# Shaping a minibinder against the ChsH2 OB-fold

A tryptophan on a β-strand is the landmark of this site on the target, a bacterial ChsH2 C-terminal OB-fold domain-containing protein. A 68-residue minibinder meets the site with strands and a helix. Every structure and every effect on binding described here comes from computational prediction, and none is measured.

Target sequence: MALLERDHNAVQSWRGNLPVTNRYTFGLAGERFFREIKDNGRIMGSICHHCDINYVPGVNFCERCLNPVEDWVEAGSSGEVHSFTLVCVNVDGSPKEVAELIAFVRLGDGGLVHRIGETSIEEIYIGMPVEAVFKPASERIGSILDIEFFRPIGG

Starting binder: QFFFPYNVSLSDIEELEYDEDKGTIKVKDKHGKLILILYMEKEDPEIAIKIAIQFIQAIFQYLEELNQ

This is the structural model for those sequences.
């Protein structure tokens, strides 16, 4: 390996508007995904056996081959931190009283974005194993907030 | 303890700056003000930016759900 390679691309910048994400394709699949959280306290995925992709959240059509995906399975409640950030403001721009540690938690071949509890920005690391903590069934409404947070495994 | 004052909407984001050596993406508005620092594993820059865009969009959706 040449040690003389320049690292002049170590910092790169992209400019422009963020692309609009079309959420319509999650309509019927989203209904099932959140109903399973509400009624059964479980995170569901779906497997395209043609492409060998385990989508989380589950989908009704494979994004790669476009075939229907009918094999819905439990994704489990444990995954790992893929990426994270610290959020110090509410959506309206007002400061939060307590900053939130938010991560993309990898589950199957996909994942969920959620709060990480019972750890800190100083302790969290990429690859950290985490598990979902659900609200009691009587408090669940069929939203992502039916999951209270993910927390480090080992407690 | 770090404290990042974020007072922005998704439409205010103008620039993503990937530092491959640090494994960070700095998210900035049209005035160059830092909005977020994302921490992620080192990736090819084009892949890292695609992941970051999806993560940012999901963060704002999560925050909107909290605000209802």
């Amino acid at each position: 390996m040449a040690l003389l390679e320049r690292d002049h691309n170590a910092v790169q910048s992209w400019r422009g508007n963020l692309p609009v994400t079309n959420r319509y394709t999650f309509g019927l699949a989203g209904e099932r995904f959140f109903r399973e959280i509400k009624d059964n306290g479980r995170i569901m995925g779906s497997i395209c056996h043609h492409c060998d992709i385990n989508y989380v959240p589950g989908v009704n059509f494979c994004e790669r081959c476009l075939n229907p995906v009918e094999d819905w399975v439990e994704a489990g409640s444990s995954g790992e931190v893929h990426s994270f950030t610290l959020v110090c403001v509410n959506v309206d721009g007002s400061p939060k009283e307590v900053a939130e540690l938010i991560a993309f938690v990898r589950l199957g071949d996909g994942g969920l974005v959620h709060r990480i509890g019972e750890t800190s920005i100083e302790e969290i690391y990429i690859g950290m194993p985490v598990e979902a903590v659900f609200k009691p069934a009587s408090e669940r409404i069929g939203s992502i907030l039916d999951i209270e947070f993910f927390r480090p495994i080992g407690g | 303890q770090f404290f990042f004052p974020y007072n922005v909407s998704l439409s205010d984001i103008e620039e993503l700056e990937y530092d491959e050596d640090k494994g960070t993406i700095k998210v900035k508005d049209k005035h160059g003000k830092l909005i977020l620092i994302l921490y992620m594993e080192k990736e090819d820059p084009e892949i890292a930016i695609k992941i970051a865009i999806q993560f940012i969009q999901a963060i704002f959706q999560y925050l909107e759900e909290l605000n209802q």

Each candidate makes substitutions in the template, the best binder so far, which at first is the starting design.

## The third strand and the helix face

Does the F2M/D21R/Y39M candidate retain less predicted affinity than the template? Yes, it retains less. On the binder's third strand, M39 keeps the tyrosine's backbone hydrogen bond and packing with target F84. In the loops, binder M2 loses a faint touch on target L86, while binder R21 reaches target N9. These small changes do not clearly explain the loss.

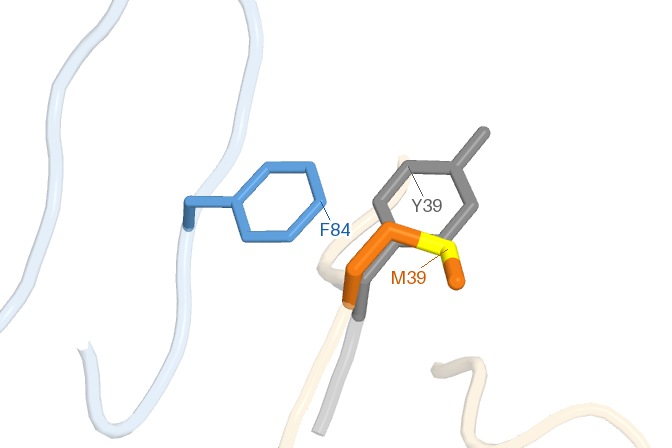
Y39M beside target F84, with the old side chain gray, the new one orange and target residues blue. Throughout, dashed lines are the polar contacts of just the one model drawn; the description keeps to bonds found in a majority of the models.

What's the likely effect of F4Y/F55L/L66E? A predicted gain in binding, and this candidate becomes the template. On the binder's helix, F55 spreads across target residues including F84, I102 and F104, whereas L55 rests on F104 alone. Binder E66 trades packing on target L145 for a salt bridge with K96, despite the target's nearby E100, and binder Y4 makes no lasting contact. Binder Y62 gains target R115 and I144, so the smaller leucine may let the helix settle differently, though no substitution can be credited alone.

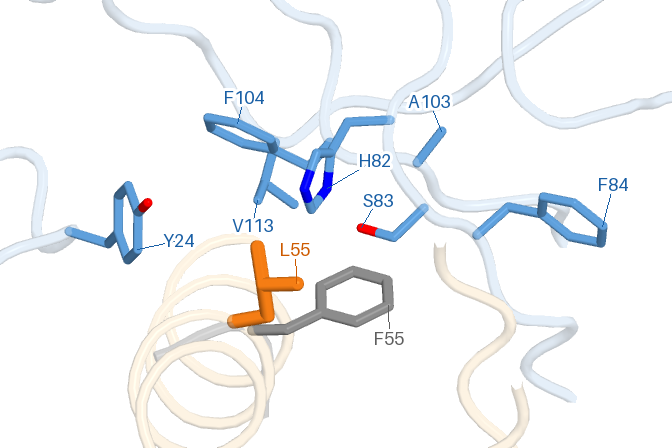
F55L among target residues including S83, F84, F104 and V113.

Which binds more strongly, Q57N/A58Y/Q61H or the template? The template, by prediction. Binder N57 loses the glutamine's hydrogen bond to the backbone of target P19, and binder H61 only grazes target R23. The bulky Y58 reaches target I102 and H114 just as binder Y62 loses them, suggesting that the tyrosines compete for one surface.

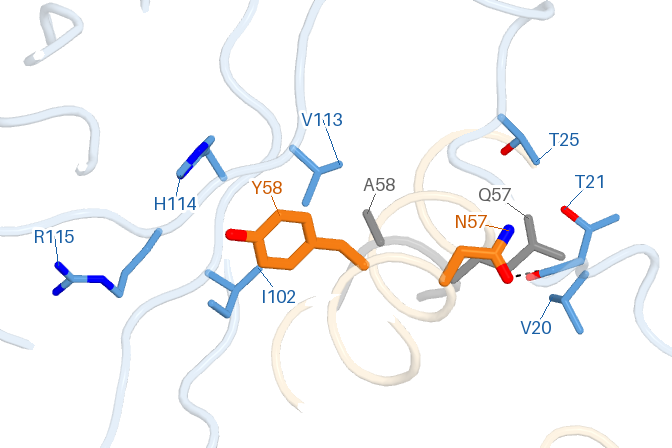
A58Y and Q57N near target V20, I102, V113 and H114, with the old binder laid onto the new pose.

Is the interaction likely to be reinforced by N7Q/L38I/Q54E? No, it is predicted to stay much as it is. Binder Q7 settles against target D92, binder I38 remains marginal, and binder E54 gives up target Y24. These contacts may matter little, or their effects may cancel.

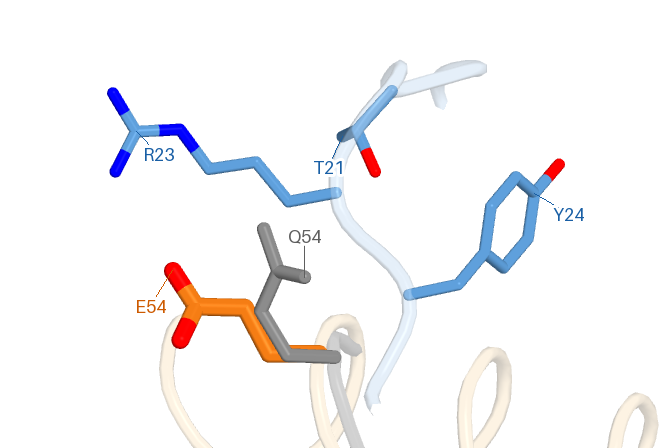
Q54E near target T21, R23 and Y24.

Does V8R/E41I/E66N retain less modelled affinity than the template? Yes, far less. Binder N66 touches target L145 but, being neutral, cannot keep the salt bridge with K96, and binder Y62 loses target R115 and L145. Binder I41 gains packing on target I126, while binder R8 finds no partner. A loosened helix end is a plausible cause.

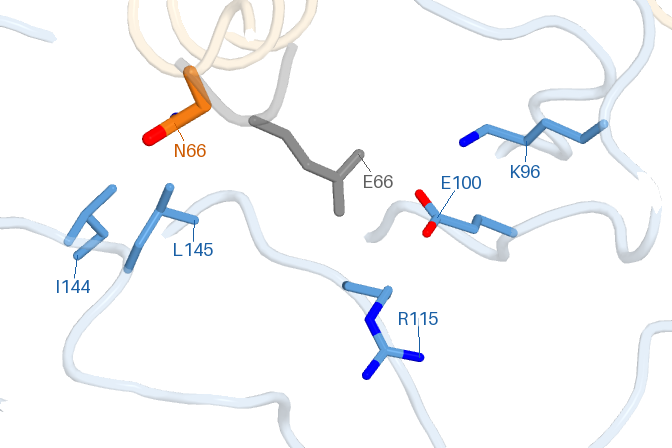
E66N near target K96, E100, R115 and L145.

What's the likely effect of E14L/L36K/L38K? A large predicted loss in binding. No reliable pose emerges, so the new contacts are unknown. In the template, binder E14 pairs its backbone with target G16, and binder L36 and L38 brush target T85. Placing positive charges side by side on that strand may disturb its fold or its docking.

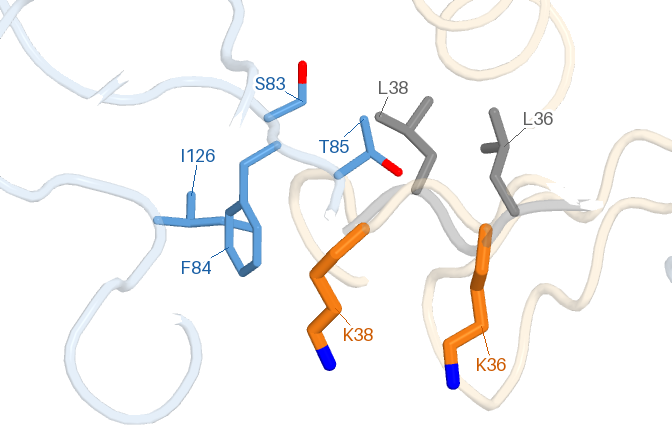
L38K and L36K with target S83, F84, T85 and I126.

How does I51H/I53S/N67V rank against the template? Their predicted binding looks equivalent. Binder S53 keeps target P19 but loses L4 and L18, binder H51 has no stable contact, and binder V67 lies on target V91 as the asparagine does. A large nonpolar side chain at position 53 seems dispensable in this combination.

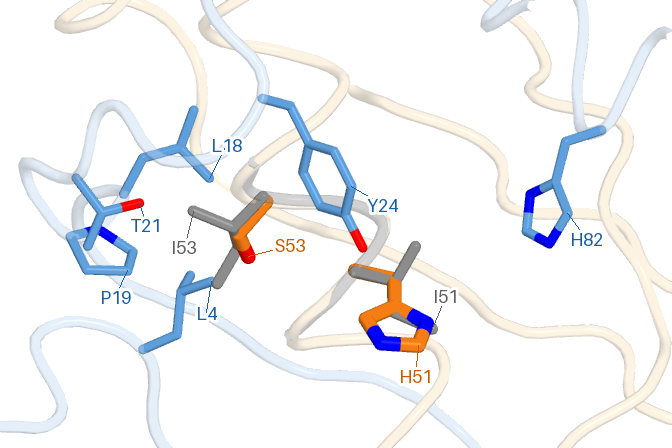
I53S and I51H near target L4, L18, P19 and H82.

Is F2Y/K28R/Q54R likely to reinforce the interaction? Yes, the prediction is stronger, and this candidate becomes the template. None of the new side chains holds the target steadily, and position 54 loses target Y24. The gains lie elsewhere: binder K33 meets target V89 and hydrogen-bonds to the backbone of G93, while binder L34 meets target C88. The benefit appears indirect, and the contacts do not reveal which substitution brings it.

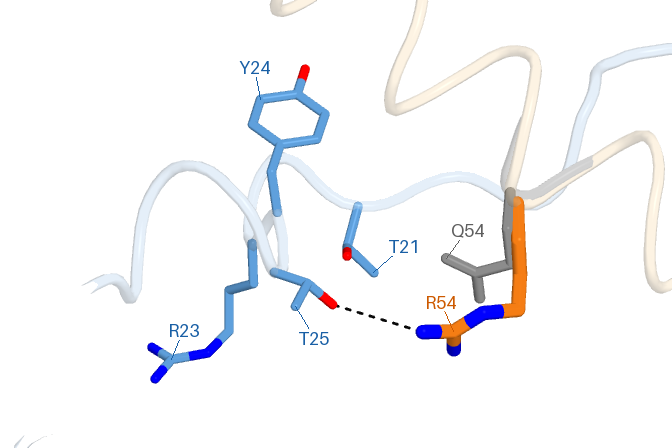
Q54R near target T21, R23, Y24 and T25.

## The first strand and the surface around target W14

Does L16F/I35E/Q57R retain less computed affinity than the template? Yes, far less, and the pose shifts. Binder F16 touches target L4 but loses the backbone pairing with W14, and binder E35 loses the pairing with target C88. Binder R57 gains target V20, yet the neighboring bond between binder E14 and target G16 also goes. Disrupted pairing on both strands probably accounts for the drop.

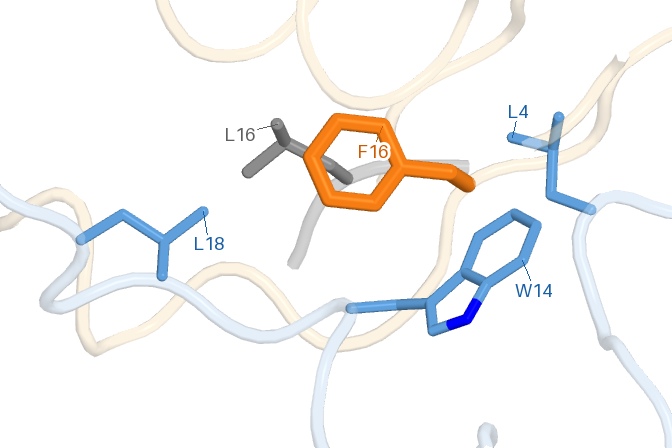
L16F near target L4, W14 and L18.

What is N7Y/E15R/I49V likely to do? Binding is predicted to weaken. Binder E15 forms a salt bridge with target R15, and the substitution puts like charges together there. New links to target D7 and S13 apparently fail to compensate. Binder Y7 and V49 keep their respective partners, target V91 and W14, which makes the charge reversal the main suspect.

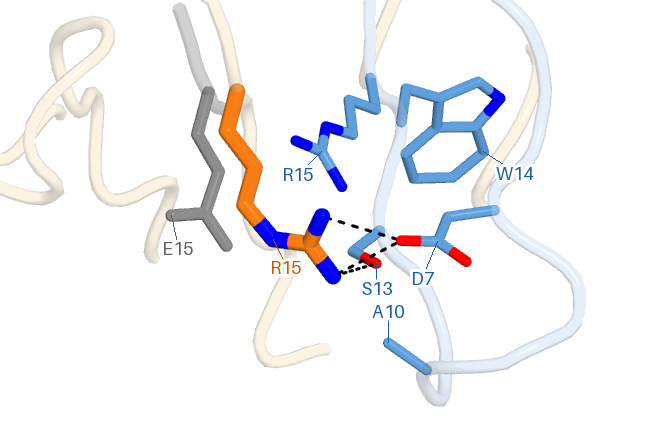
Binder E15R near target D7, S13, W14 and R15.

Between L10Q/Y18R/L55K and the template, which binds more strongly? The template is predicted to. Binder Q10 lets go of target V20, and binder R18 loses both the backbone bond to target Q12 and the packing on W14. Binder K55 leaves target F104 to hydrogen-bond with H82 and S83. Polar side chains seem poor replacements on these nonpolar surfaces.

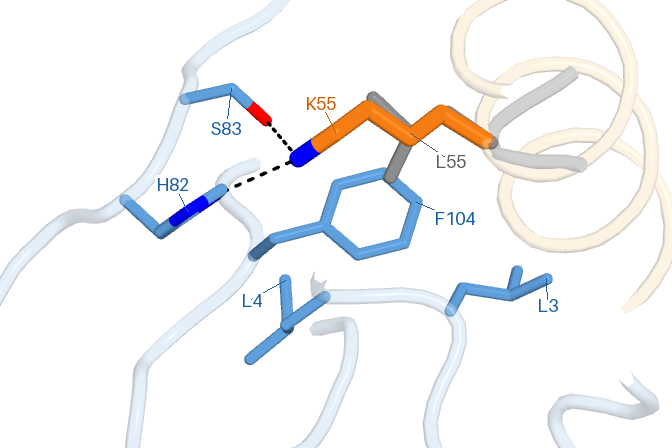
L55K near target H82, S83 and F104, with the old binder laid onto the new pose.

Is the interaction likely to be reinforced by I49L/Q57M/I59L? No, it is predicted to be badly undermined. Binder L49 still meets target W14, binder L59 still meets target T85 and I102, and binder M57 adds target Y24. These contacts do not explain the loss, although binder K33 separates from target V89 and G93, perhaps because altered branching changes how the binder sits.

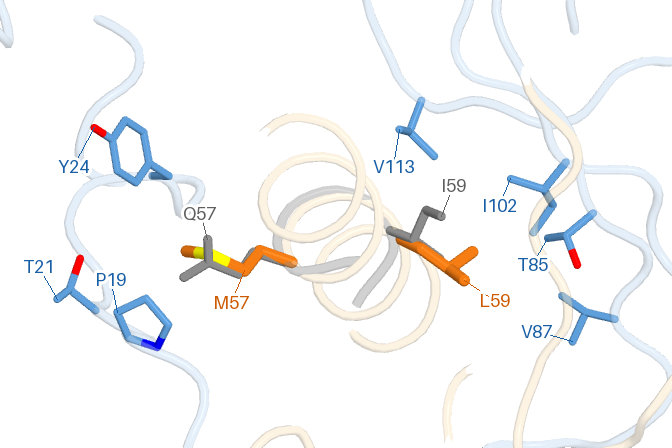
I59L and Q57M near target Y24, T85, V87 and I102.

## The target's F84 strand and the flanking contacts

Does P5V/Y6F/Y39W retain less predicted affinity than the template? Yes, much less. Binder V5 and F6 make no lasting contact. Binder W39 keeps the backbone bond to target F84 and packing on F84 and I121, but loses L86. The larger ring may fit less well than tyrosine, though removing the proline could also alter the binder's loop.

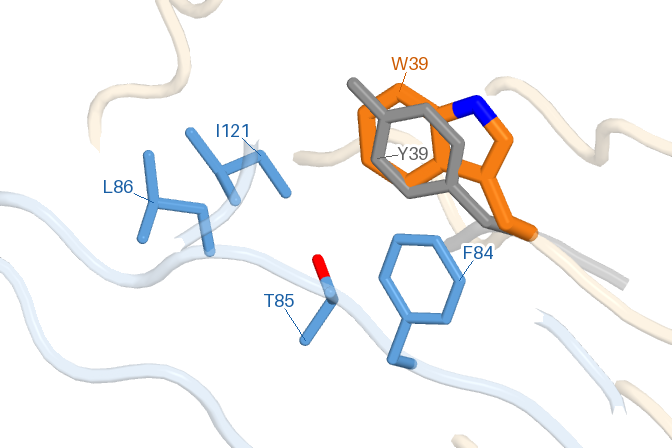
Y39W beside target F84, T85, L86 and I121.

What's the likely effect of L10I/D19A/E66Q? A loss in predicted binding. In this template, binder E66 lies near the like-charged target E100 without its earlier salt bridge, and Q66 replaces that repulsion with hydrogen bonds to target K96 and E100. Binder I10 also adds target L18. However, binder A19 only skims target V11, and binder K33 and L34 lose their contacts, which may outweigh those gains.

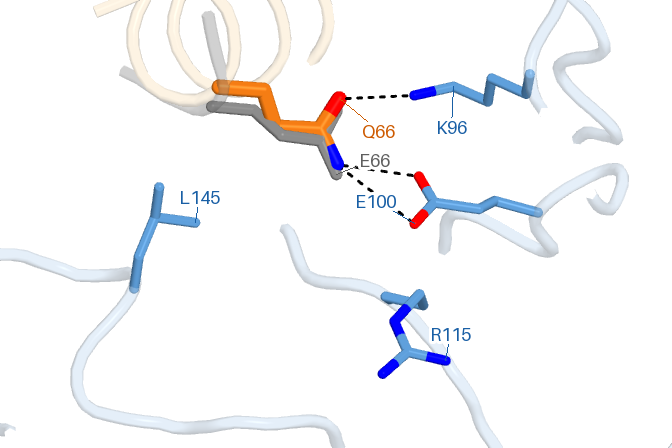
E66Q near target K96, E100, R115 and L145.

Which binds more strongly, K33E/I35V/Q57E or the template? Neither, as they are modelled to be about equal. Binder E33 loses target V89 and G93, but binder V35 keeps the backbone bond to target C88 and picks up V89, possibly compensating. Valine, like isoleucine, is β-branched and suits a strand. Binder position 57 stays at the fringe.

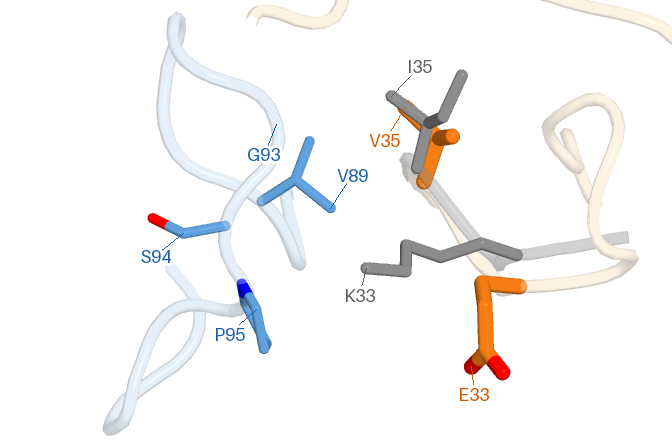
I35V and K33E near target V89, G93, S94 and P95.

Is Y39L/E41Q/I53F likely to reinforce the interaction? No, predicted binding falls sharply, and the binder shifts. Binder L39 holds target F84 but no longer covers L86 and I121, and binder F53 keeps target P19 without L18. Binder Q41 adds a backbone bond to target H82, apparently too little to make up for the lost packing.

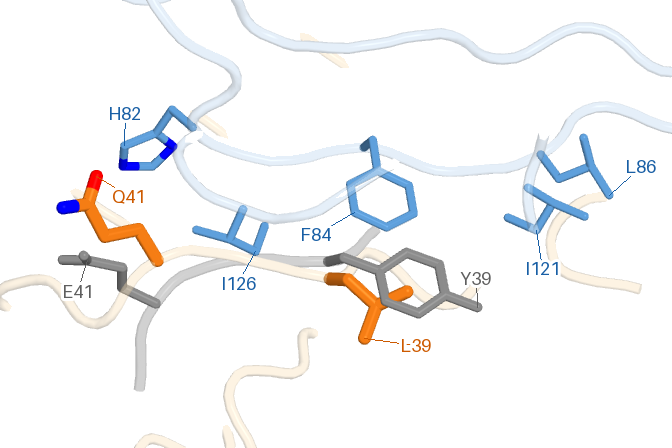
Y39L and E41Q near target H82, F84, L86, I121 and I126.

Does L10M/I35Q/Y39L retain less expected affinity than the template? Yes, far less. Binder L39 again misses target L86 and I121, and binder M10 exchanges packing on target V20 for a glancing touch on L18. Binder Q35, like the earlier glutamate, loses the backbone bond to target C88, suggesting that this pairing depends on a suitable side chain.

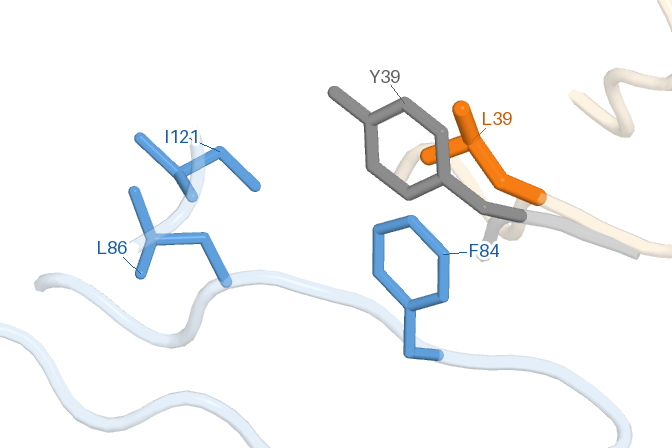
Y39L beside target F84, L86 and I121.

What's the likely effect of E20N/P45I/Q61R? A large drop in predicted binding. At the start of the helix, binder I45 keeps target Q12 but loses the proline's contact with W14. Binder R61 gives up the glutamine's packing on target Y24 and F26, and binder N20 loses a light touch on target A10. Poorer contact with these aromatic rings may be responsible.

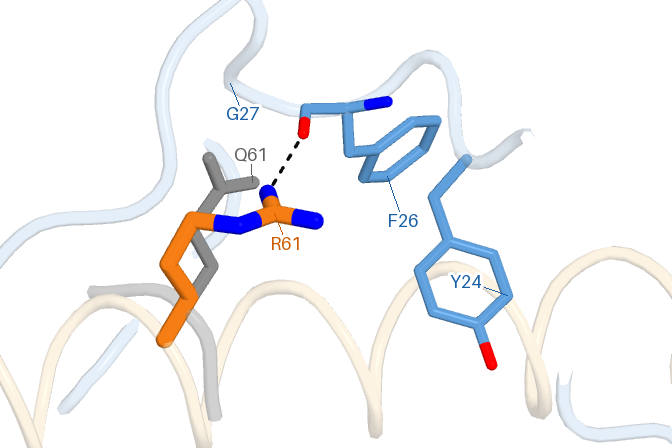
Q61R near target Y24, F26 and G27.

## The whole interface

The best design carries F4Y/F55L/L66E and F2Y/K28R/Q54R. It is predicted to bind far better than the start, with a confidently modelled interface.

Final binder: QYFYPYNVSLSDIEELEYDEDKGTIKVRDKHGKLILILYMEKEDPEIAIKIAIRLIQAIFQYLEEENQ

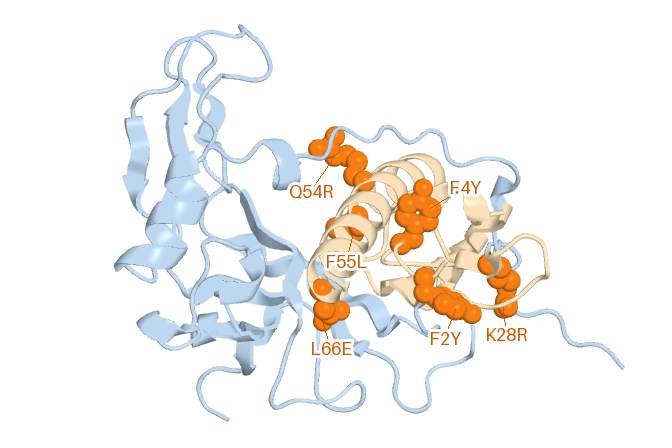
The final complex, with the target pale blue, the binder pale orange and side chains that differ from the start as orange spheres.

What does this target want from a binder? The predictions favor backbone pairing on both sides: binder E14, L16 and Y18 with target G16, W14 and Q12, and binder I35, I37 and Y39 with target C88, L86 and F84. Side-chain preferences are inferences, since substitutions always come in groups. Along the strands, they point to an acid at 15 facing target R15, isoleucine or valine at 35, and tyrosine at 18 and 39.

On the helix, the predictions favor P45 and I49 against target W14, leucine at 55 against target F104, a small residue at 58, isoleucine at 59 and glutamine at 61. Binder Y62 needs room to span the target from I102 to L145, and glutamate fares best at 66. Candidates are predicted to suffer with lysines at 36 and 38 or at 55, arginine at 15, long polar side chains at 35, or any tried replacement of Y39. Above all, the predictions favor keeping the strand pairing and nonpolar packing intact over trading them for new polar contacts.